Side-chain changes in a minibinder against formamidopyrimidine-DNA glycosylase

The surface covered by the starting binder was rich in lysine and arginine, with an exposed phenylalanine and isoleucine toward one end. It belongs to formamidopyrimidine-DNA glycosylase, a DNA repair enzyme, from unclassified Parcubacteria, and the sequence used may be a single domain. All structures and binding outcomes here were predicted by computer, and none was measured.

Target sequence: MPELPEVETIVNDLKKEIIGRCFVNLWTDTENMIKRDSVNDFTKKITNKKILDIKRRGKNILIYLDKGVILLIHQKISGHLLLSKWEFIDNQWVAKSGPLSEDKMNGYLHIVIDLDDGRQLALSDQRKFAKMEILKDDKIDIGPEPLEIDYNSFRELFRNKRGKIKQL

Starting binder, 71 residues: DPFDGLTPEERRELMAEIDRMVEGLQEIQSFLNGLRDAGNDNPEVERMIEITLDAIEALEDALIDDFGALQ

Predicted structure:
Amino acid sequence: MPELPEVETIVNDLKKEIIGRCFVNLWTDTENMIKRDSVNDFTKKITNKKILDIKRRGKNILIYLDKGVILLIHQKISGHLLLSKWEFIDNQWVAKSGPLSEDKMNGYLHIVIDLDDGRQLALSDQRKFAKMEILKDDKIDIGPEPLEIDYNSFRELFRNKRGKIKQL
Amino acid sequence: DPFDGLTPEERRELMAEIDRMVEGLQEIQSFLNGLRDAGNDNPEVERMIEITLDAIEALEDALIDDFGALQ
């Protein structure tokens, strides 16, 4: 489970490595780890923008892009944000080189974002709890105001969804 | 530890239930994101989508925190 010092280390390492780079493409097999936006809209918002700064706010990793775009990444309990080179071979991400070449985290890459220098920023998570989200500003609060969600409200949200809706 | 009274099997069962609930919330989030991407121009529908996404994300975060405490 990533703690605050581990998140601070990740942020400092990324600042040394990717400031000034651009994101150029996105791959995912798990669209619901991307919050607030469809995958297509999210991809359009983050690509072809320069990485200006990277900051930590709590356990959130904030990547500041051109045009006022702020990318939030949260690793949650089992997520890992990784910078390396991978190749997609036979429906698997294979590390090309570096300390991650035989790491089990390579089996759980769910979002992979290409950089303009051939490296990738990847979000690995066995549980798929980790998230990416685009923010309107950098006020990272405790999230939305507390809301009371009753069971009937959940049922109405699920009624038009294809497939089974599991009861709470 | 808010779950001290649970056996290991009870902890596993609750974690599995939380997994299912988080999966369901994530599916609704994806549906709502797709609905917005389809070009809805009704501001009241957009406002309701935002309020719903706010609530779902808060509940998802709380469930994930409970999952972590159960491990």
């Amino acid at each position: 489970m990533p703690e605050l010092p581990e998140v601070e280390t990740i942020v400092n390492d990324l600042k040394k490595e990717i400031i000034g780079r651009c994101f150029v493409n996105l791959w995912t097999d798990t669209e619901n780890m991307i919050k607030r936006d469809s995958v297509n809209d999210f991809t359009k918002k983050i690509t072809n923008k320069k990485i200006l700064d990277i900051k930590r706010r709590g356990k959130n990793i904030l990547i500041y892009l051109d045009k006022g775009v702020i990318l939030l990444i949260h690793q949650k309990i089992s997520g890992h944000l990784l910078l390396s080179k991978w190749e997609f071979i036979d429906n698997q991400w294979v590390a090309k080189s570096g300390p991650l070449s035989e790491d089990k985290m390579n089996g759980y890459l769910h979002i992979v974002i290409d950089l303009d220098d051939g490296r990738q920023l990847a979000l690995s998570d066995q549980r798929k709890f980790a998230k990416m989200e685009i923010l309107k500003d950098d006020k990272i609060d405790i999230g939305p105001e507390p809301l009371e969600i009753d069971y009937n409200s959940f049922r109405e949200l699920f009624r038009n969804k294809r497939g089974k809706i599991k009861q709470l | 530890d808010p779950f001290d009274g649970l056996t290991p099997e009870e902890r596993r069962e609750l974690m599995a239930e939380i997994d299912r609930m988080v999966e369901g919330l994530q599916e609704i989030q994806s549906f709502l994101n797709g609905l917005r991407d389809a070009g809805n121009d009704n501001p009241e529908v957009e406002r309701m989508i935002e309020i719903t996404l706010d609530a779902i994300e808060a509940l998802e975060d709380a469930l994930i925190d409970d999952f972590g405490a159960l491990q």

The binder lay across this surface with two helices. The first met the target's loop around Arg36, while the second offered carboxylates to the target's Lys35, Arg36, Lys76 and Lys131. The binder's Val22, Ile64 and Phe67 gathered around the target's Phe129. Each step changed the parent sequence, meaning the best binder up to that point, and was compared with it.

Glutamine in place of Ser30, with tryptophan in place of Arg36, rendered the binder far less potent in the prediction. Both sites lay in the first helix, where Ser30 had grazed the target's Asn32 and the binder's Arg36 had hydrogen-bonded to the backbone of the target's Arg36. The variant could not be placed reliably. A rigid indole may be a poor substitute for arginine's long, flexible donor.

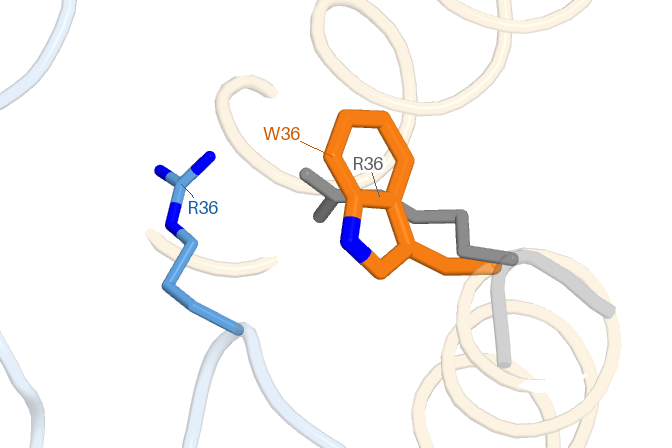
Tryptophan in place of the binder's Arg36, overlaid on the parent pose near the target's Arg36, with the old side chain gray, the new one orange and target residues blue. In every panel, a dashed line is a polar contact in that particular model; only those that persist from model to model count as bonds in the text.

What leucine in place of Glu17 and lysine in place of Arg36 did to predicted binding was weaken it. Lysine kept the backbone hydrogen bond, and Leu17 brushed the target's Phe158. However, the binder shifted, and its Phe67 lost the target's Ile77, Arg127 and Phe129, a plausible source of the cost.

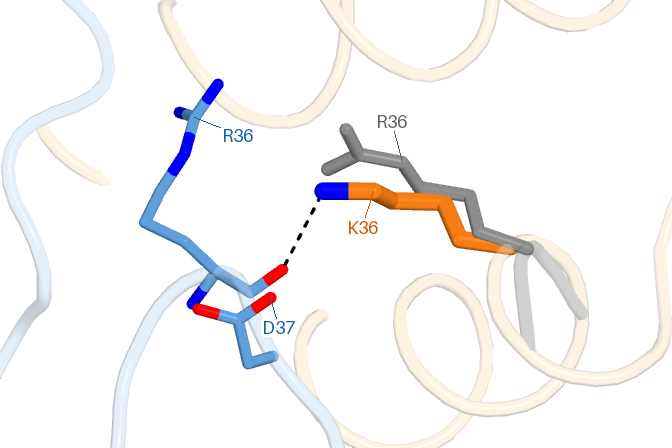
Lysine in place of the binder's Arg36, by the target's Arg36 and Asp37.

The variant with glutamate in place of Asp19 and phenylalanine in place of Leu25 showed a gain in predicted affinity. In the first helix, Asp19 had only grazed the target's Phe129. Glutamate, one methylene longer, rested against that ring and formed a salt bridge with the target's Arg127. Position 25 made no lasting contact either way, so the added reach is the likelier explanation, though it was not tested alone. The pose shifted, parting the binder's Asp61 and Ile64 from the target's Lys131 and Lys76, respectively. This variant became the parent sequence.

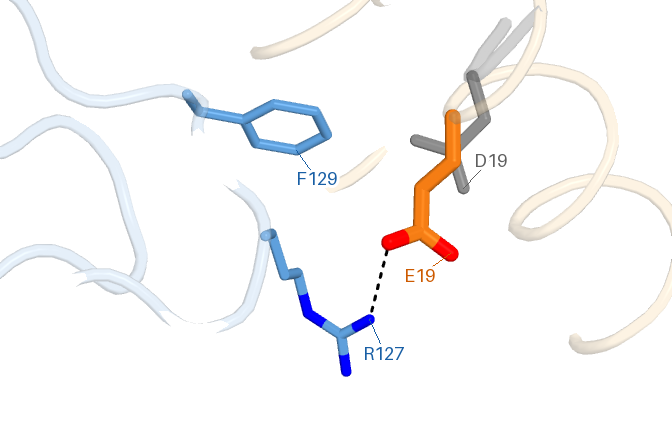
Glutamate in place of the binder's Asp19, by the target's Arg127 and Phe129.

Taken together, glutamine in place of Asn33 and tryptophan in place of Arg36 appeared to disfavor modelled binding strongly. Both original residues had hydrogen-bonded to the target's backbone, at Asp37 and Arg36 respectively, and no dependable pose emerged without them. Tryptophan's second poor showing cast suspicion on it.

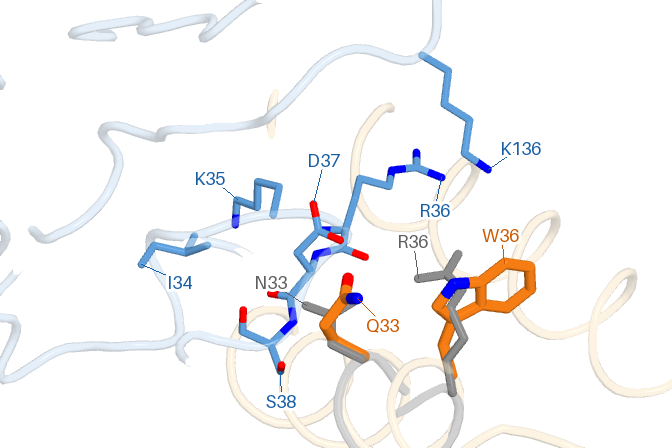
Glutamine and tryptophan in place of the binder's Asn33 and Arg36, overlaid on the parent pose by target residues 34 to 38 and Lys136.

With threonine in place of Val22 and methionine in place of Phe67, the target was expected to be held far more weakly. Both original side chains had lain against the target's Phe129, and the variant's position was uncertain. Adding a hydroxyl on one side of that ring and removing an aromatic partner on the other probably spoiled a nonpolar cluster.

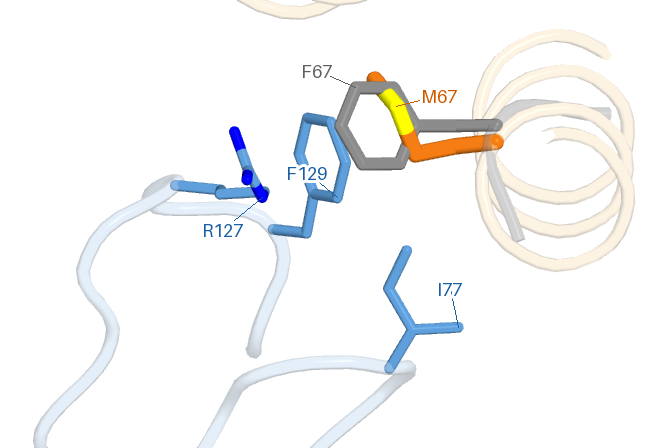
Methionine in place of the binder's Phe67, overlaid on the parent pose by the target's Ile77, Arg127 and Phe129.

Proline in place of Glu60, with alanine in place of Ile64, seemed to hurt predicted binding badly. Glu60 had paired with the target's Lys35, and Ile64 had covered the target's Ile77 and Phe129. The model settled on no clear arrangement. Proline removes the charge and tends to break a helix, while alanine supplies little nonpolar surface.

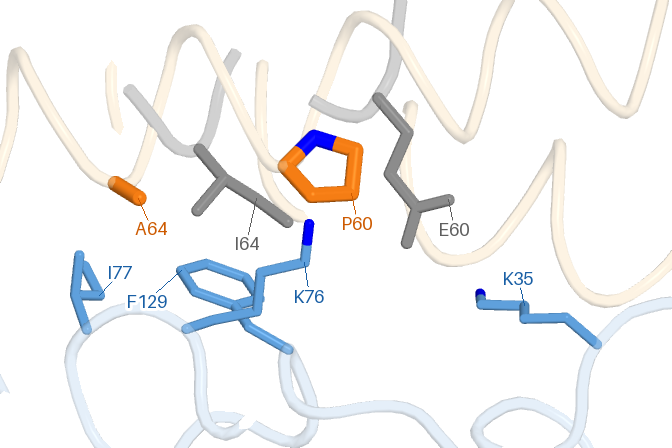
Proline and alanine in place of the binder's Glu60 and Ile64, overlaid on the parent pose by the target's Lys35, Lys76, Ile77 and Phe129.

Asparagine in place of Glu27 and glutamine in place of Phe67 left the binder much less potent, as computed, and without a trustworthy pose. Glu27 had only skimmed the target's Asn32, so the likelier cause was a polar amide where Phe67 had met the target's Ile77, Arg127 and Phe129.

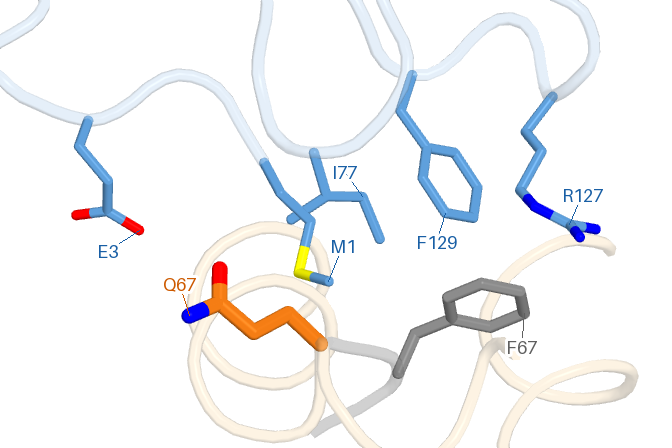
Glutamine in place of the binder's Phe67, overlaid on the parent pose near the target's Ile77, Arg127 and Phe129.

The effect of leucine in place of both Phe67 and the terminal Gln71 was to weaken predicted binding. In a shifted pose, Leu67 still reached the target's Ile77 and Phe129, but the contact with the target's Arg127 passed to Leu71. Two aliphatic side chains apparently could not replace one flat ring.

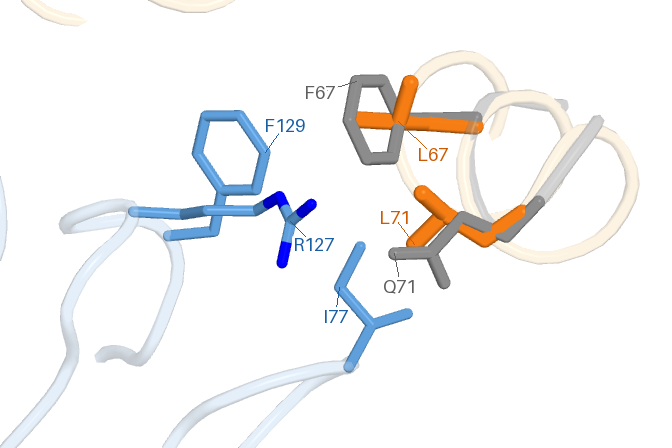
Leucines in place of the binder's Phe67 and Gln71, by the target's Ile77, Arg127 and Phe129.

Methionine in place of Leu14, arginine in place of Asn33 and isoleucine in place of Asp66 together brought a gain in computed affinity. Positions 14 and 66, on different helices, had made no steady contact. Now Met14 lay against the target's Phe154 and Phe158, and Ile66 against its Tyr151 and Phe154. As the binder shifted, its Pro2 and Phe3 also reached that tyrosine. Arg33 hydrogen-bonded to the target's Asn32 in exchange for the old bond to its Asp37 backbone, and the binder's Asp37 loosened from the target's Ser38. Burying the aromatic patch probably helped, although no change was isolated. All three were carried into the parent sequence.

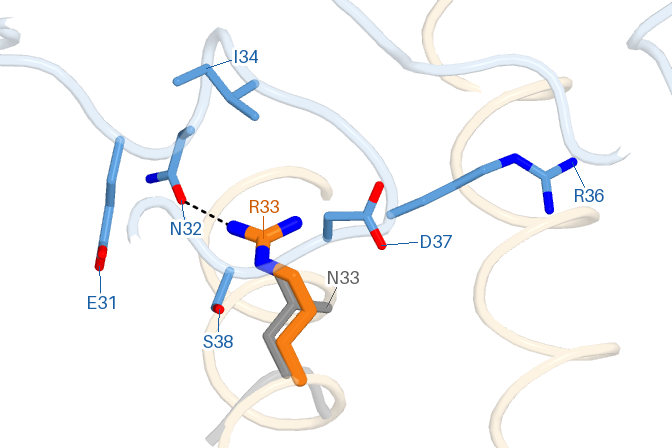
Arginine in place of the binder's Asn33, near the target's Glu31, Asn32 and Arg36.

As a pair, glutamate in place of Pro43 and isoleucine in place of Val45 appeared highly unfavorable to predicted binding. Neither site, early in the second helix, had held the target, yet the variant had no reliable placement. The contacts did not explain this.

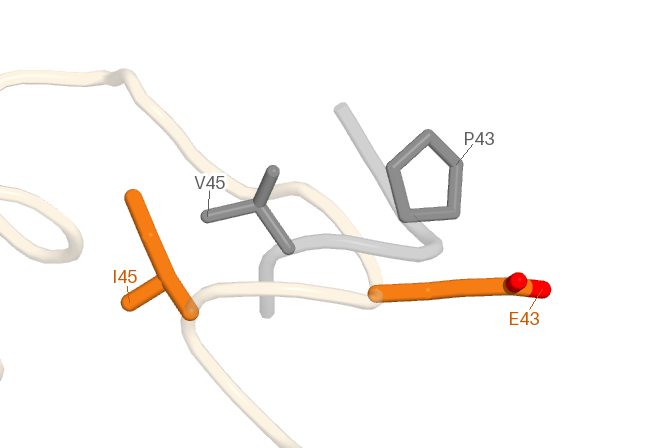
Glutamate and isoleucine in place of the binder's Pro43 and Val45, overlaid on the parent pose with no target residue nearby.

Given arginine in place of Asp37 and aspartate in place of Ile51, the binder was predicted to hold the target much more weakly. Asp37 had grazed the target's Ser38, whereas Arg37 formed a salt bridge with its Glu31, and neighboring contacts rearranged. Position 51 faced no target residue, so a charge there may have disturbed the binder's own core.

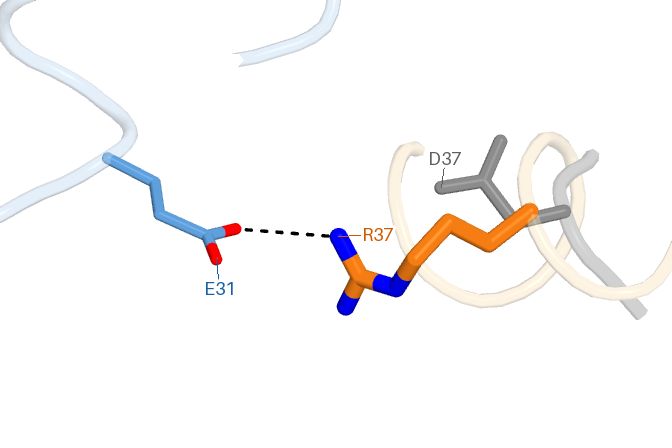
Arginine in place of the binder's Asp37, by the target's Glu31.

Alanine in place of Glu10, aspartate in place of Arg36 and methionine in place of Ile64 seemed very harmful to modelled binding, and left the pose in doubt. Glu10 had been marginal, near the target's Arg162. Aspartate could not donate Arg36's hydrogen bond, and flexible methionine may have fitted the target's Lys76, Ile77 and Phe129 less snugly than isoleucine.

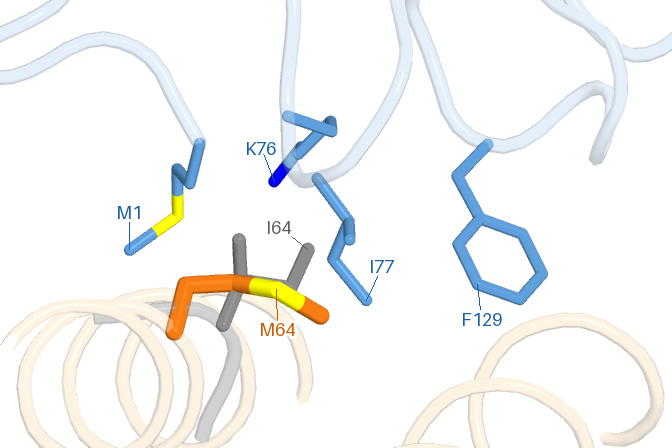
Methionine in place of the binder's Ile64, near the target's Lys76, Ile77 and Phe129.

Tyrosine in place of Gln26, with asparagine in place of Arg33, made the binder less potent in the model. Tyr26 stayed against the target's Asn32 but lost glutamine's hydrogen bond to the target's Lys128 backbone. The shorter Asn33 gave up the bond to the target's Asn32 and only skimmed the loop. Gains elsewhere, including a salt bridge from the binder's Glu50 to the target's Lys136, evidently did not compensate.

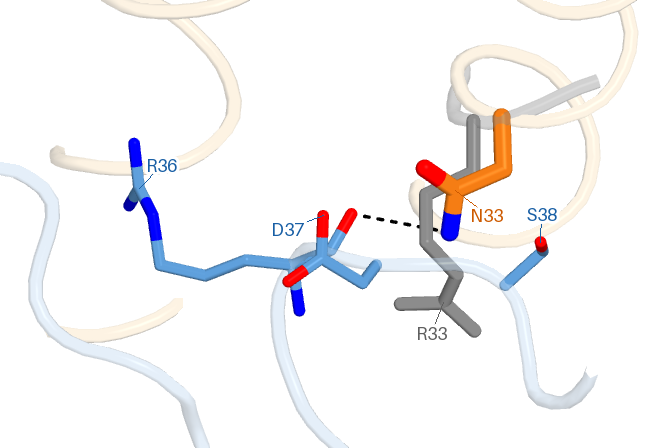
Asparagine in place of the binder's Arg33, by the target's Arg36, Asp37 and Ser38.

What arginine in place of both Gln26 and Asp37, with isoleucine in place of Asp54, did to expected binding was weaken it greatly. Arg26 kept the backbone bond but brought positive charge near the target's Lys35, and Arg37 merely brushed the target's Glu31. Ile54 touched the target's Arg36 without aspartate's salt bridge, and the binder's Glu57 lost the target's Lys131. The added positive charge probably suited this basic surface poorly.

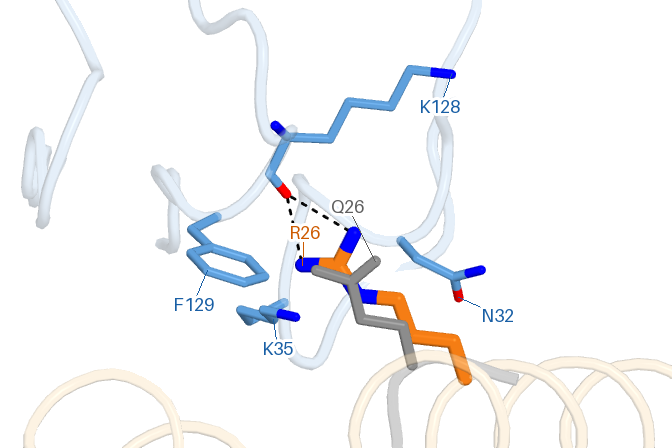
Arginine in place of the binder's Gln26, by the target's Asn32, Lys35, Lys128 and Phe129.

The variant carrying tryptophan in place of Phe3, methionine in place of Leu59 and glutamate in place of Asp61 showed a large loss in predicted affinity. In the opening loop, Trp3 kept the target's Tyr151 but lost its Arg155. Met59 sat more firmly on the target's Leu147, and Glu61 preserved the salt bridges to its Lys76 and Lys131. The binder's Glu57 and Arg33 lost the target's Lys131 and Arg36, respectively, but other contacts formed, leaving the size of the loss unexplained.

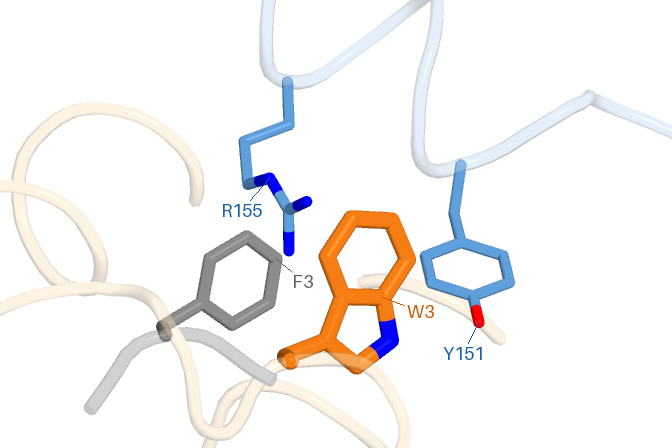
Tryptophan in place of the binder's Phe3, by the target's Tyr151 and Arg155.

In combination, leucine in place of Ala55, glutamate in place of Leu63 and tyrosine in place of Ala69 appeared to disfavor computed binding severely, with no convincing pose. Of these second-helix residues, only Ala69 had touched the target, at Tyr151. Crowding there, or a charge at the previously nonpolar position 63, might be responsible.

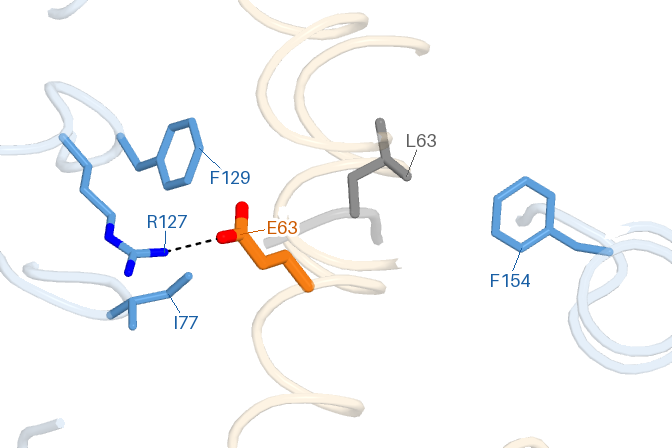
Glutamate in place of the binder's Leu63, overlaid on the parent pose near the target's Ile77, Arg127, Phe129 and Phe154.

The best design was the starting binder with Met14, Glu19, Phe25, Arg33 and Ile66. It was predicted to bind far better than the start, with a confidently modelled interface.

Final binder: DPFDGLTPEERREMMAEIERMVEGFQEIQSFLRGLRDAGNDNPEVERMIEITLDAIEALEDALIDIFGALQ

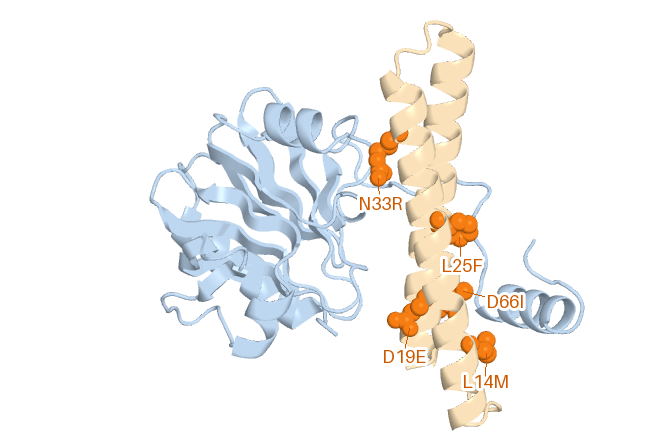
The final complex, with the target pale blue, the binder pale orange and side chains that differ from the start as orange spheres.

The predictions favor nonpolar cover for two patches on this target. Around its Ile77 and Phe129, that meant the binder's Val22, Ile64 and an aromatic Phe67. Over its Tyr151, Phe154 and Phe158, it meant the binder's Phe3, Met14 and Ile66. They also favor carboxylates at binder positions 19, 54, 57, 60 and 61, facing the target's Arg127, Arg36, Lys35, Lys76 and Lys131, and long hydrogen-bond donors at the binder's Gln26, Arg33 and Arg36.

Since changes always came in groups, these preferences are inferences. On that footing, the predictions argue against replacing the binder's Arg36, Ile64 or Phe67, putting arginine at its positions 26 or 37, placing proline within its second helix, or charging its nonpolar residues, even those that do not touch the target.